The target is glutathione S-transferase P 10 from Caenorhabditis.

Target sequence: MAVPQLYYFTIRGFGEYIRLLFLDNGIKFEDIRFDYEGNEWQEFKKGMLLGQLPCLKVDGQEIVQTGAIMRHLGRVHGLNGSNEQEATFLDMFFEGVRDVRMKYVRYIYYDEGTREDCVNKTIPEALVKLEELFKAHSGDFIIGNKISYADYILFEELDVYHVLDANILDKFPTLKSFWERMWKRPNLNAYLEKRKADKVWINAIEKGMN

Starting minibinder sequence: MSRLLRRALRAVRKRRRMVRDVLGKSEEQLSFDDFLDEILGRSPANARRFLRREGFSESEIRRIMREFARERRRSRR

Predicted starting complex, target first:
Amino acid sequence: MAVPQLYYFTIRGFGEYIRLLFLDNGIKFEDIRFDYEGNEWQEFKKGMLLGQLPCLKVDGQEIVQTGAIMRHLGRVHGLNGSNEQEATFLDMFFEGVRDVRMKYVRYIYYDEGTREDCVNKTIPEALVKLEELFKAHSGDFIIGNKISYADYILFEELDVYHVLDANILDKFPTLKSFWERMWKRPNLNAYLEKRKADKVWINAIEKGMN
Amino acid sequence: MSRLLRRALRAVRKRRRMVRDVLGKSEEQLSFDDFLDEILGRSPANARRFLRREGFSESEIRRIMREFARERRRSRR
Repeated sequence: MAVPQLYYFTIRGFGEYIRLLFLDNGIKFEDIRFDYEGNEWQEFKKGMLLGQLPCLKVDGQEIVQTGAIMRHLGRVHGLNGSNEQEATFLDMFFEGVRDVRMKYVRYIYYDEGTREDCVNKTIPEALVKLEELFKAHSGDFIIGNKISYADYILFEELDVYHVLDANILDKFPTLKSFWERMWKRPNLNAYLEKRKADKVWINAIEKGMN
Repeated sequence: MSRLLRRALRAVRKRRRMVRDVLGKSEEQLSFDDFLDEILGRSPANARRFLRREGFSESEIRRIMREFARERRRSRR
């Protein structure tokens, strides 16, 4: 049985959620990274269902769409809560995180607003709501003491915003503590330190790297 | 439409394609009027920031913004 193959770009982007989930859970996978401007991407794109990445090939399936991939991995690896209510809360939380990411995307790729608008208003206002949702359960993670697929998404997003402004989490003690705990996870720490040292790009353009 | 305005619109289309490929979240196909508004975003300030990052000079940006406004008036009549 071949290991899962993750196809994405050389950047963090939406592929990073999947990488973090695999790494933290000790799941071996093939991490295939295209240069966005490269011919390999253009050739691979021709054979795809939606012509977009990330793409996960696993168990004879091709799964596309980031949310579908993360929820699938959540189901098959026990990272989707323990019951329907918890699974629904994780879905709701993920949609909330995606909404914040899309505001970041408009700033990065379309220059909507100034950096000051983004780091002093847009992202902090959305993080207020995420901090409150996180507090709905006592514990280290979104669903209390059990890590879920949504925790990897939240962590990556908080780290992305922290790269943009190192002080951005200072007003959010619960989210900041979570971010710090995720950094210290034994299966993630070395990877996270290396990607930071290598200055791996977050986006397909350099904007957002500081 | 001038060569300069066409160059600006190509930059916007390229960025939208990049977002679609990388994130799977792209804007739907827009009408001609919606597409012209893409340069302005929701404000002229957003459009100017985008054009500056794409390497257009301040004089080019002023021309693009004037030509865009003229083309938008014509398309709405």

All structures and binding changes here come from a computational model that assesses predicted interfaces, not from measurement.

## Mutant 1: positions 20 and 49

With p.Arg20His in helix 1 and p.Arg49Leu in helix 3, the binder scores below the starting design, which remains the template. His20 removes a positive charge near target Lys45 and hydrogen-bonds to target Gln52. Leu49 rests against target Asp111, but its hydrocarbon side chain cannot reproduce the hydrogen bonds from Arg49 to the target backbone at Asp111 and Gly113. That loss is the likelier cost, although the changes are not separated.

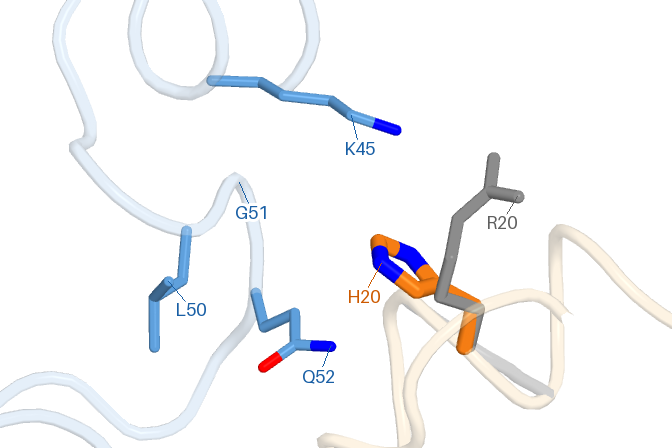
Binder change p.Arg20His, with the old side chain in gray, the new one in orange, and target Lys45, Leu50, Gly51 and Gln52 in blue. These views use one predicted model apiece and draw its polar contacts as dashes; some don't hold up in repeat predictions, and the text doesn't count them.

## Mutant 2: positions 46 and 49

Pairing p.Asn46Gln with p.Arg49Lys in helix 3 reduces predicted binding. The hydrogen bond from binder position 46 moves along the target backbone from Gly113 to Tyr110. Lys49 still bonds to the backbone of target Gly113, but no longer to that of Asp111. Since the charge is preserved, the branched guanidinium group of arginine may be what suits this target loop.

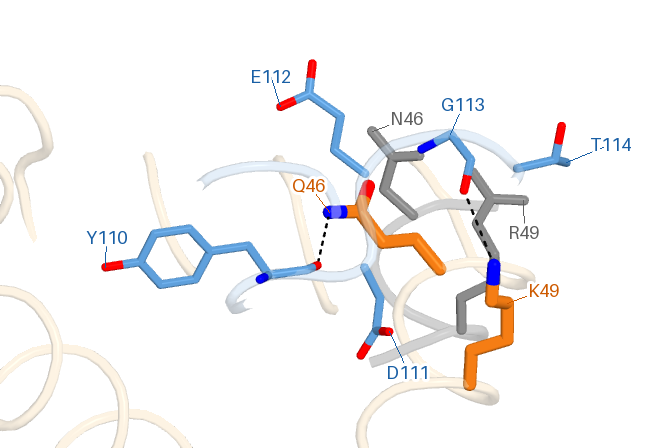
Changes p.Asn46Gln and p.Arg49Lys beside target residues Tyr110 to Thr114.

## Mutant 3: positions 22 and 23

The changes p.Val22Trp and p.Leu23Tyr, at the end of helix 1, are together predicted to be deleterious. Trp22 keeps the valine's contacts with target Tyr8, Phe9 and Tyr36 and adds Ile11 and Ala204. Tyr23 stays against target Phe14 and Val105 and gains hydrogen bonds to Arg101, Tyr109 and Asn203. However, binder Arg15 and Met18 both lose target Ile205, so the larger rings may disturb how the helix sits.

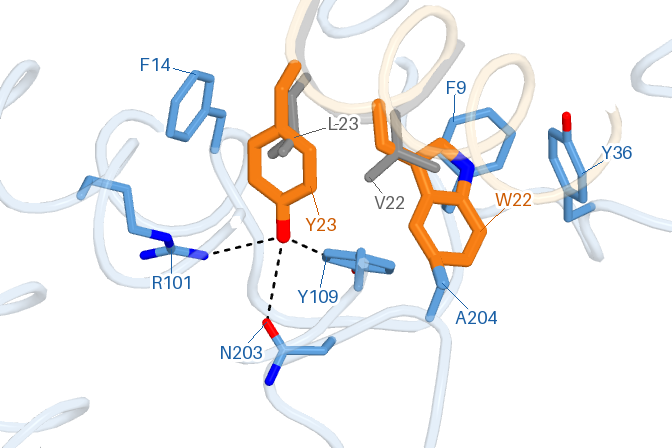
Changes p.Val22Trp and p.Leu23Tyr among target Phe9, Phe14, Tyr36, Arg101, Tyr109, Asn203 and Ala204.

## Mutant 4: positions 15 and 24

When p.Arg15Phe is combined with p.Gly24Leu, predicted affinity decreases sharply. In the template, Arg15 of helix 1 hydrogen-bonds to the backbone of target Tyr109 and lies against Tyr109, Tyr110 and Ile205, while the binder's loop residue Gly24 grazes target Gln52 and Leu53. Phenylalanine cannot donate that side-chain bond, and leucine may restrict the loop. The mutant cannot be placed reliably on the target, so both explanations are conjecture.

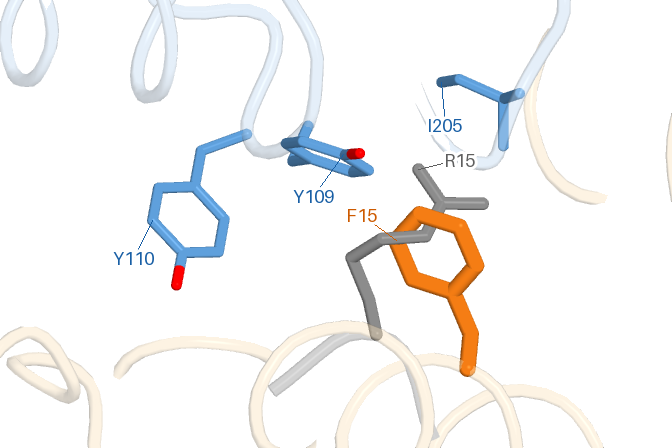
Change p.Arg15Phe with target Tyr109, Tyr110 and Ile205.

## Mutant 5: position 20

The single change p.Arg20Glu leaves predicted binding essentially unchanged. Arg20 lies against target Gln52 and near the like charge of Lys45, whereas Glu20 removes that repulsion and bonds to Gln52 through its own backbone. Elsewhere, binder Glu38 gains a salt bridge with target Arg106. Tolerance of a charge reversal suggests that this side chain matters little, which supports position 49 as the cost in mutant 1. The template is retained.

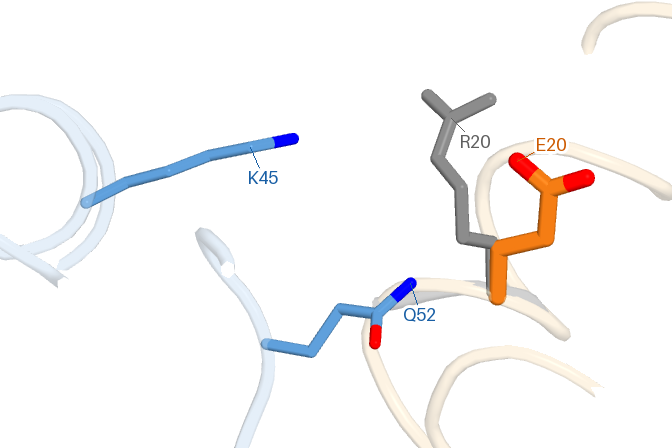
Change p.Arg20Glu near target Lys45 and Gln52.

## Mutant 6: positions 19 and 22

A binder carrying p.Val19Tyr and p.Val22Leu is predicted to bind far worse. In the template, these helix 1 valines meet aromatic rings: Val19 touches target Tyr109 and Tyr110, and Val22 touches target Phe9 and Tyr36. Enlarging both may crowd a close fit, but there is no dependable model of the mutant complex in which to check this.

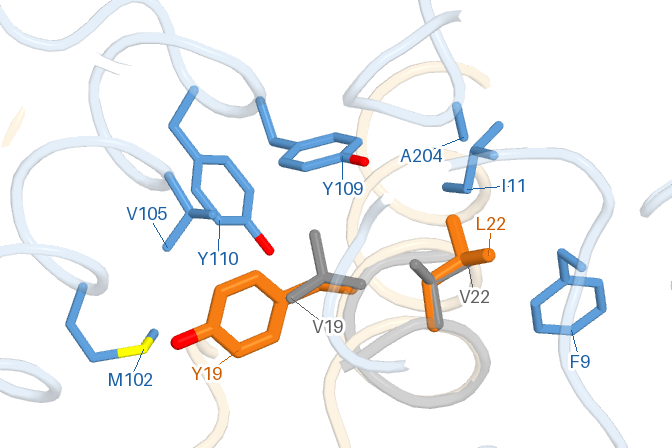
Changes p.Val19Tyr and p.Val22Leu among target residues including Phe9, Ile11, Tyr109 and Tyr110.

## Mutant 7: positions 16 and 50

With p.Arg16Leu in helix 1 and p.Phe50Arg in helix 3, predicted affinity decreases. Both positions keep touching target Tyr110, and Arg50 adds a hydrogen bond to its backbone and a contact with target Asp111. Meanwhile, binder Arg15 loses target Tyr110, and binder Arg20 loses target Gln52. These indirect losses may matter, as the contacts at the changed sites do not explain the result.

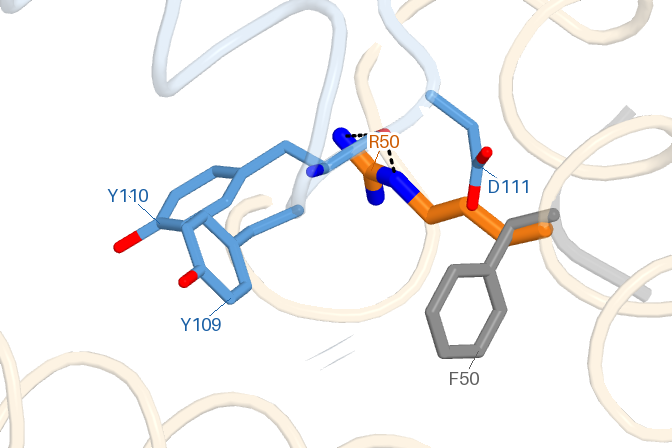
Change p.Phe50Arg beside target Tyr109, Tyr110 and Asp111.

## Mutant 8: position 53

On its own, p.Arg53Tyr in helix 3 greatly improves predicted binding, and this mutant becomes the template. Arg53 forms a salt bridge with target Asp111 but also sits near the positive Lys207. Tyr53 instead lies against target Ile205 and hydrogen-bonds to the backbone of Glu206. Binder Arg15 takes over the salt bridge with target Asp111, giving up some nonpolar contacts, and binder Met18 and Asp21 gain hydrogen bonds to target Tyr36 and Trp41, respectively. A neutral ring probably suits this spot because it covers a hydrophobic side chain without repelling the nearby lysine.

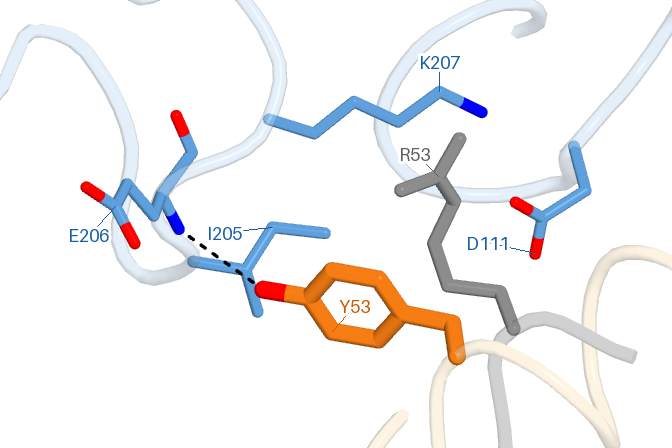
Change p.Arg53Tyr with target Asp111, Ile205, Glu206 and Lys207.

## Mutant 9: positions 20 and 28

Adding p.Arg20Leu and p.Glu28Ala is predicted to be beneficial, and both join Tyr53 in the template. Beforehand, the backbone of Arg20 bonds to target Gln52, and the binder's loop residue Glu28 only brushes target Tyr110. Neither replacement makes a lasting contact. Elsewhere, binder Arg15, Arg17 and Val22 gain contacts with target Tyr109, Tyr36 and Ile11, respectively, while Asp21 loses target Leu53 and Val22 loses target Tyr36. The benefit may come indirectly from a resettling of helix 1, and neither change can be credited alone.

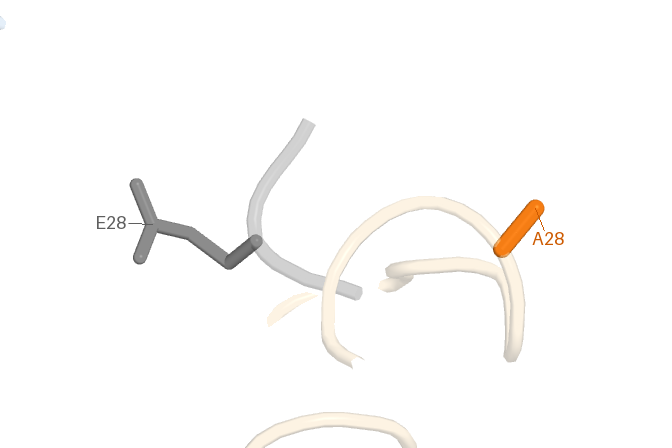
Change p.Glu28Ala, with the old binder laid onto the new pose and no target residue close enough to draw.

## Mutant 10: positions 22 and 53

The combination of p.Val22Phe and p.Tyr53Ile scores far below the template. Phe22 keeps target Tyr8, Phe9 and Ile11 but trades Tyr109 for Tyr36 and Ala204, and the backbones of binder Arg17 and Met18 lose their bonds to target Tyr36. Ile53 touches only target Asp111, leaving the Ile205 to Lys207 loop that tyrosine engages. Crowding at position 22 and lost reach at position 53 could both contribute.

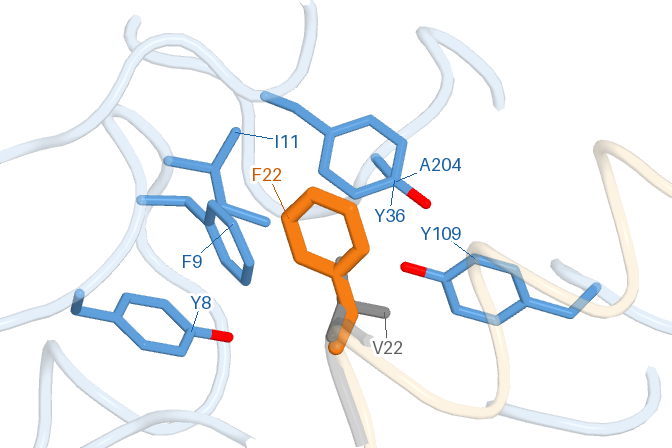
Change p.Val22Phe among target Tyr8, Phe9, Ile11, Tyr36, Tyr109 and Ala204.

## Mutant 11: position 46

The change p.Asn46Gly is predicted to be neutral and is not carried forward. In the template, Asn46 hydrogen-bonds to the backbone of target Tyr110, whereas Gly46 makes only glancing contact with target Asp111. Binder Arg17 also loses its backbone bond to target Tyr36. Neither bond appears essential, perhaps because polar groups can bond about as well to water.

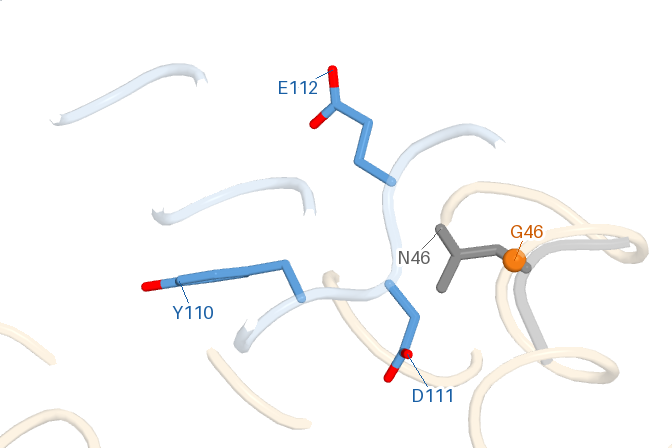
Change p.Asn46Gly near target Tyr110, Asp111 and Glu112.

## Mutant 12: positions 15 and 25

Introducing p.Arg15Tyr with p.Lys25His strongly reduces predicted binding. Tyr15 preserves the contact with target Tyr109 and the bond to its backbone, but an uncharged ring cannot keep the salt bridge to target Asp111. Binder loop position 25 only skims target Gln52 with either residue. The lost charge pair is thus a plausible cause, although other contacts shift too, with binder Val22 leaving target Ile11.

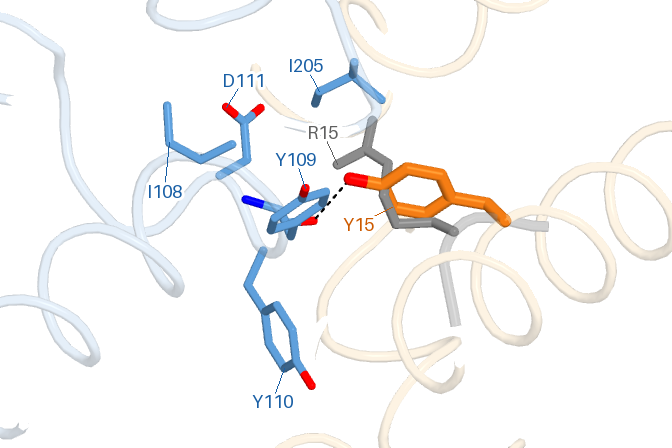
Change p.Arg15Tyr with target Ile108, Tyr109, Tyr110, Asp111 and Ile205.

## Mutant 13: positions 50 and 53

With p.Phe50Ile and p.Tyr53Gln, predicted affinity decreases steeply. In the template, Phe50 rests on target Asp111, while Tyr53 lies across target Ile205 and Lys207 and bonds to the backbone of Glu206. Removing both rings may deprive helix 3 of the broad surfaces that meet these loops. The mutant's position on the target is too uncertain for its contacts to be described.

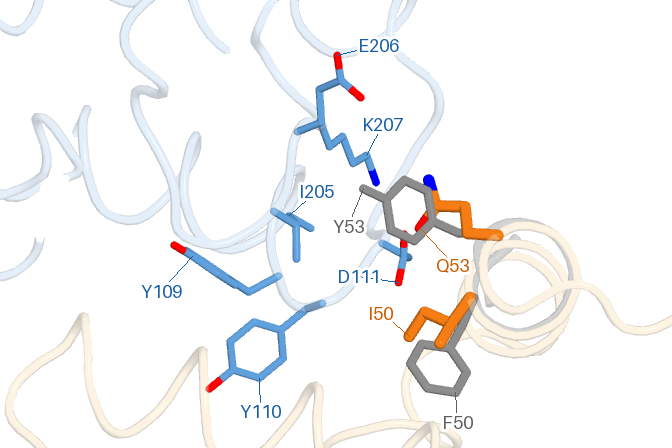
Changes p.Phe50Ile and p.Tyr53Gln laid onto the template's pose, beside target Tyr109 to Asp111 and Ile205 to Lys207.

## Mutant 14: positions 39 and 42

The helix 2 changes p.Ile39Val and p.Arg42Lys increase predicted affinity, and both enter the template. Ile39 sits against target Tyr110, which the shorter Val39 hardly reaches. Lys42, like the arginine it replaces, forms a salt bridge with target Glu112 while lying near the positive Arg106. No new contact accounts for the gain, and the share of each change is unknown.

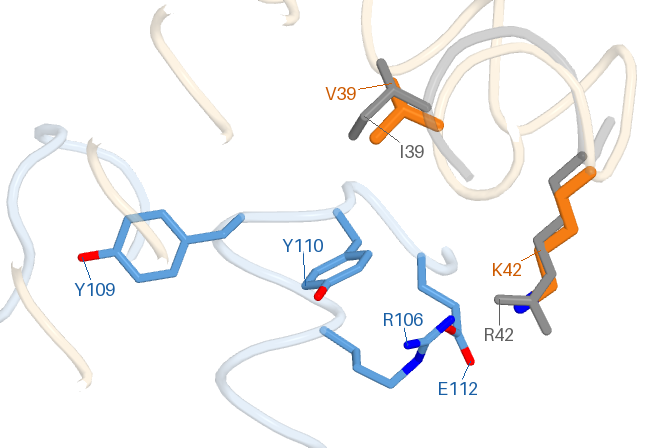
Changes p.Ile39Val and p.Arg42Lys with target Arg106, Tyr109, Tyr110 and Glu112.

## Mutant 15: positions 23 and 50

Together, p.Leu23Tyr and p.Phe50Ser are predicted to be highly deleterious. Tyr23 retains the leucine's contacts with target Phe14 and Val105 and adds hydrogen bonds to Tyr109 and Asn203. Ser50 exchanges the ring's contact with target Asp111 for a bond to the backbone of Tyr110. Binder Arg15 loses its salt bridge to target Asp111, and binder Asp21 and Val22 lose target Phe9 and Ile11, respectively. These losses seem to outweigh the new hydrogen bonds.

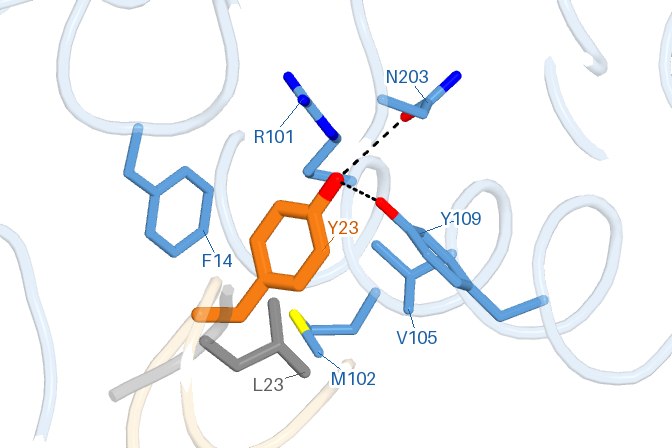
Change p.Leu23Tyr among target Phe14, Arg101, Met102, Val105, Tyr109 and Asn203.

## Mutant 16: positions 23 and 49

The mutant with p.Leu23Val and p.Arg49Asn is predicted to bind worse. Val23 keeps target Phe14 and Val105 and adds Met102 and Tyr109, but its binder neighbor Val22 loses target Tyr8 and Ile11. Asn49 bonds to the backbone of target Asp111 without reaching Gly113 or Thr114 as arginine does. As in mutants 1 and 2, incomplete contact with this loop may be part of the cost.

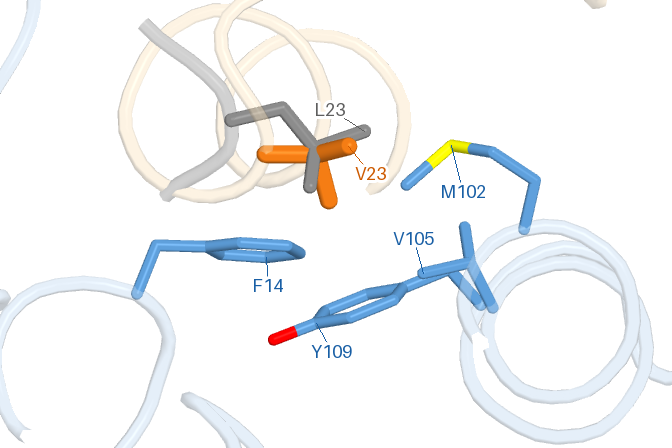
Change p.Leu23Val with target Phe14, Met102, Val105 and Tyr109.

## Mutant 17: positions 19 and 46

Combining p.Val19Ile with p.Asn46Ser gives a mutant that scores below the template. Ile19 adds target Tyr110 to the valine's contact with Tyr109, and the hydrogen bond from binder position 46 shifts along the target backbone from Tyr110 to Asp111. Because glycine is tolerated at position 46, extra bulk at position 19 is the likelier cause, though it is not tested alone.

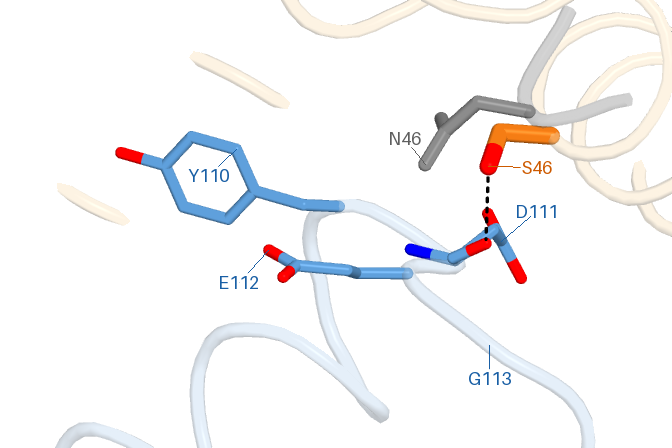
Change p.Asn46Ser beside target Tyr110, Asp111, Glu112 and Gly113.

## What the target wants

The best design is mutant 14, which carries p.Arg20Leu, p.Glu28Ala, p.Ile39Val, p.Arg42Lys and p.Arg53Tyr. It is predicted to bind far better than the starting design, and its interface is modelled with confidence.

Final sequence: MSRLLRRALRAVRKRRRMVLDVLGKSEAQLSFDDFLDEVLGKSPANARRFLRYEGFSESEIRRIMREFARERRRSRR

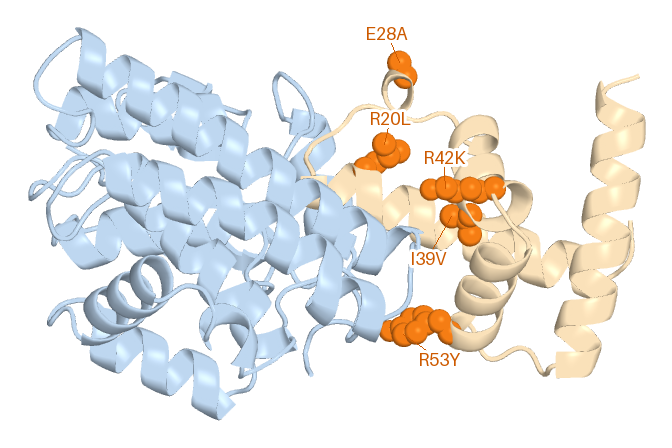
The whole final complex, with the target in pale blue, the binder in pale orange and side chains that differ from the start as orange spheres.

On binder helix 1, the predictions favor aliphatic side chains of modest size: Val19 against target Tyr109, Val22 against target Phe9, Ile11 and Tyr109, and Leu23 against target Phe14 and Val105. They also favor arginine at position 15, which joins the backbone of target Tyr109 to the charge of Asp111. Binder Met18 and Asp21 engage target Tyr36, but alternatives there are untested.

On helix 3, the clearest preference is tyrosine at position 53, against the target's Ile205 to Lys207 loop. It is the only predicted gain traced to a single change. Paired changes also support an aromatic ring at position 50 and arginine at position 49, which spans the target backbone at Asp111 and Gly113. On helix 2, Val39 and Lys42 are favored as a pair, and binder Glu38 and Lys42 complement the charges of target Arg106 and Glu112. Binder positions 20 and 46 appear more tolerant.

The predictions argue against enlarging binder positions 19, 22 and 23, replacing Arg15 or Arg49, and removing the rings at positions 50 and 53, although these warnings rest on paired changes. Added contacts alone are a poor guide, since several mutants gain them locally, lose others elsewhere and are predicted to bind worse.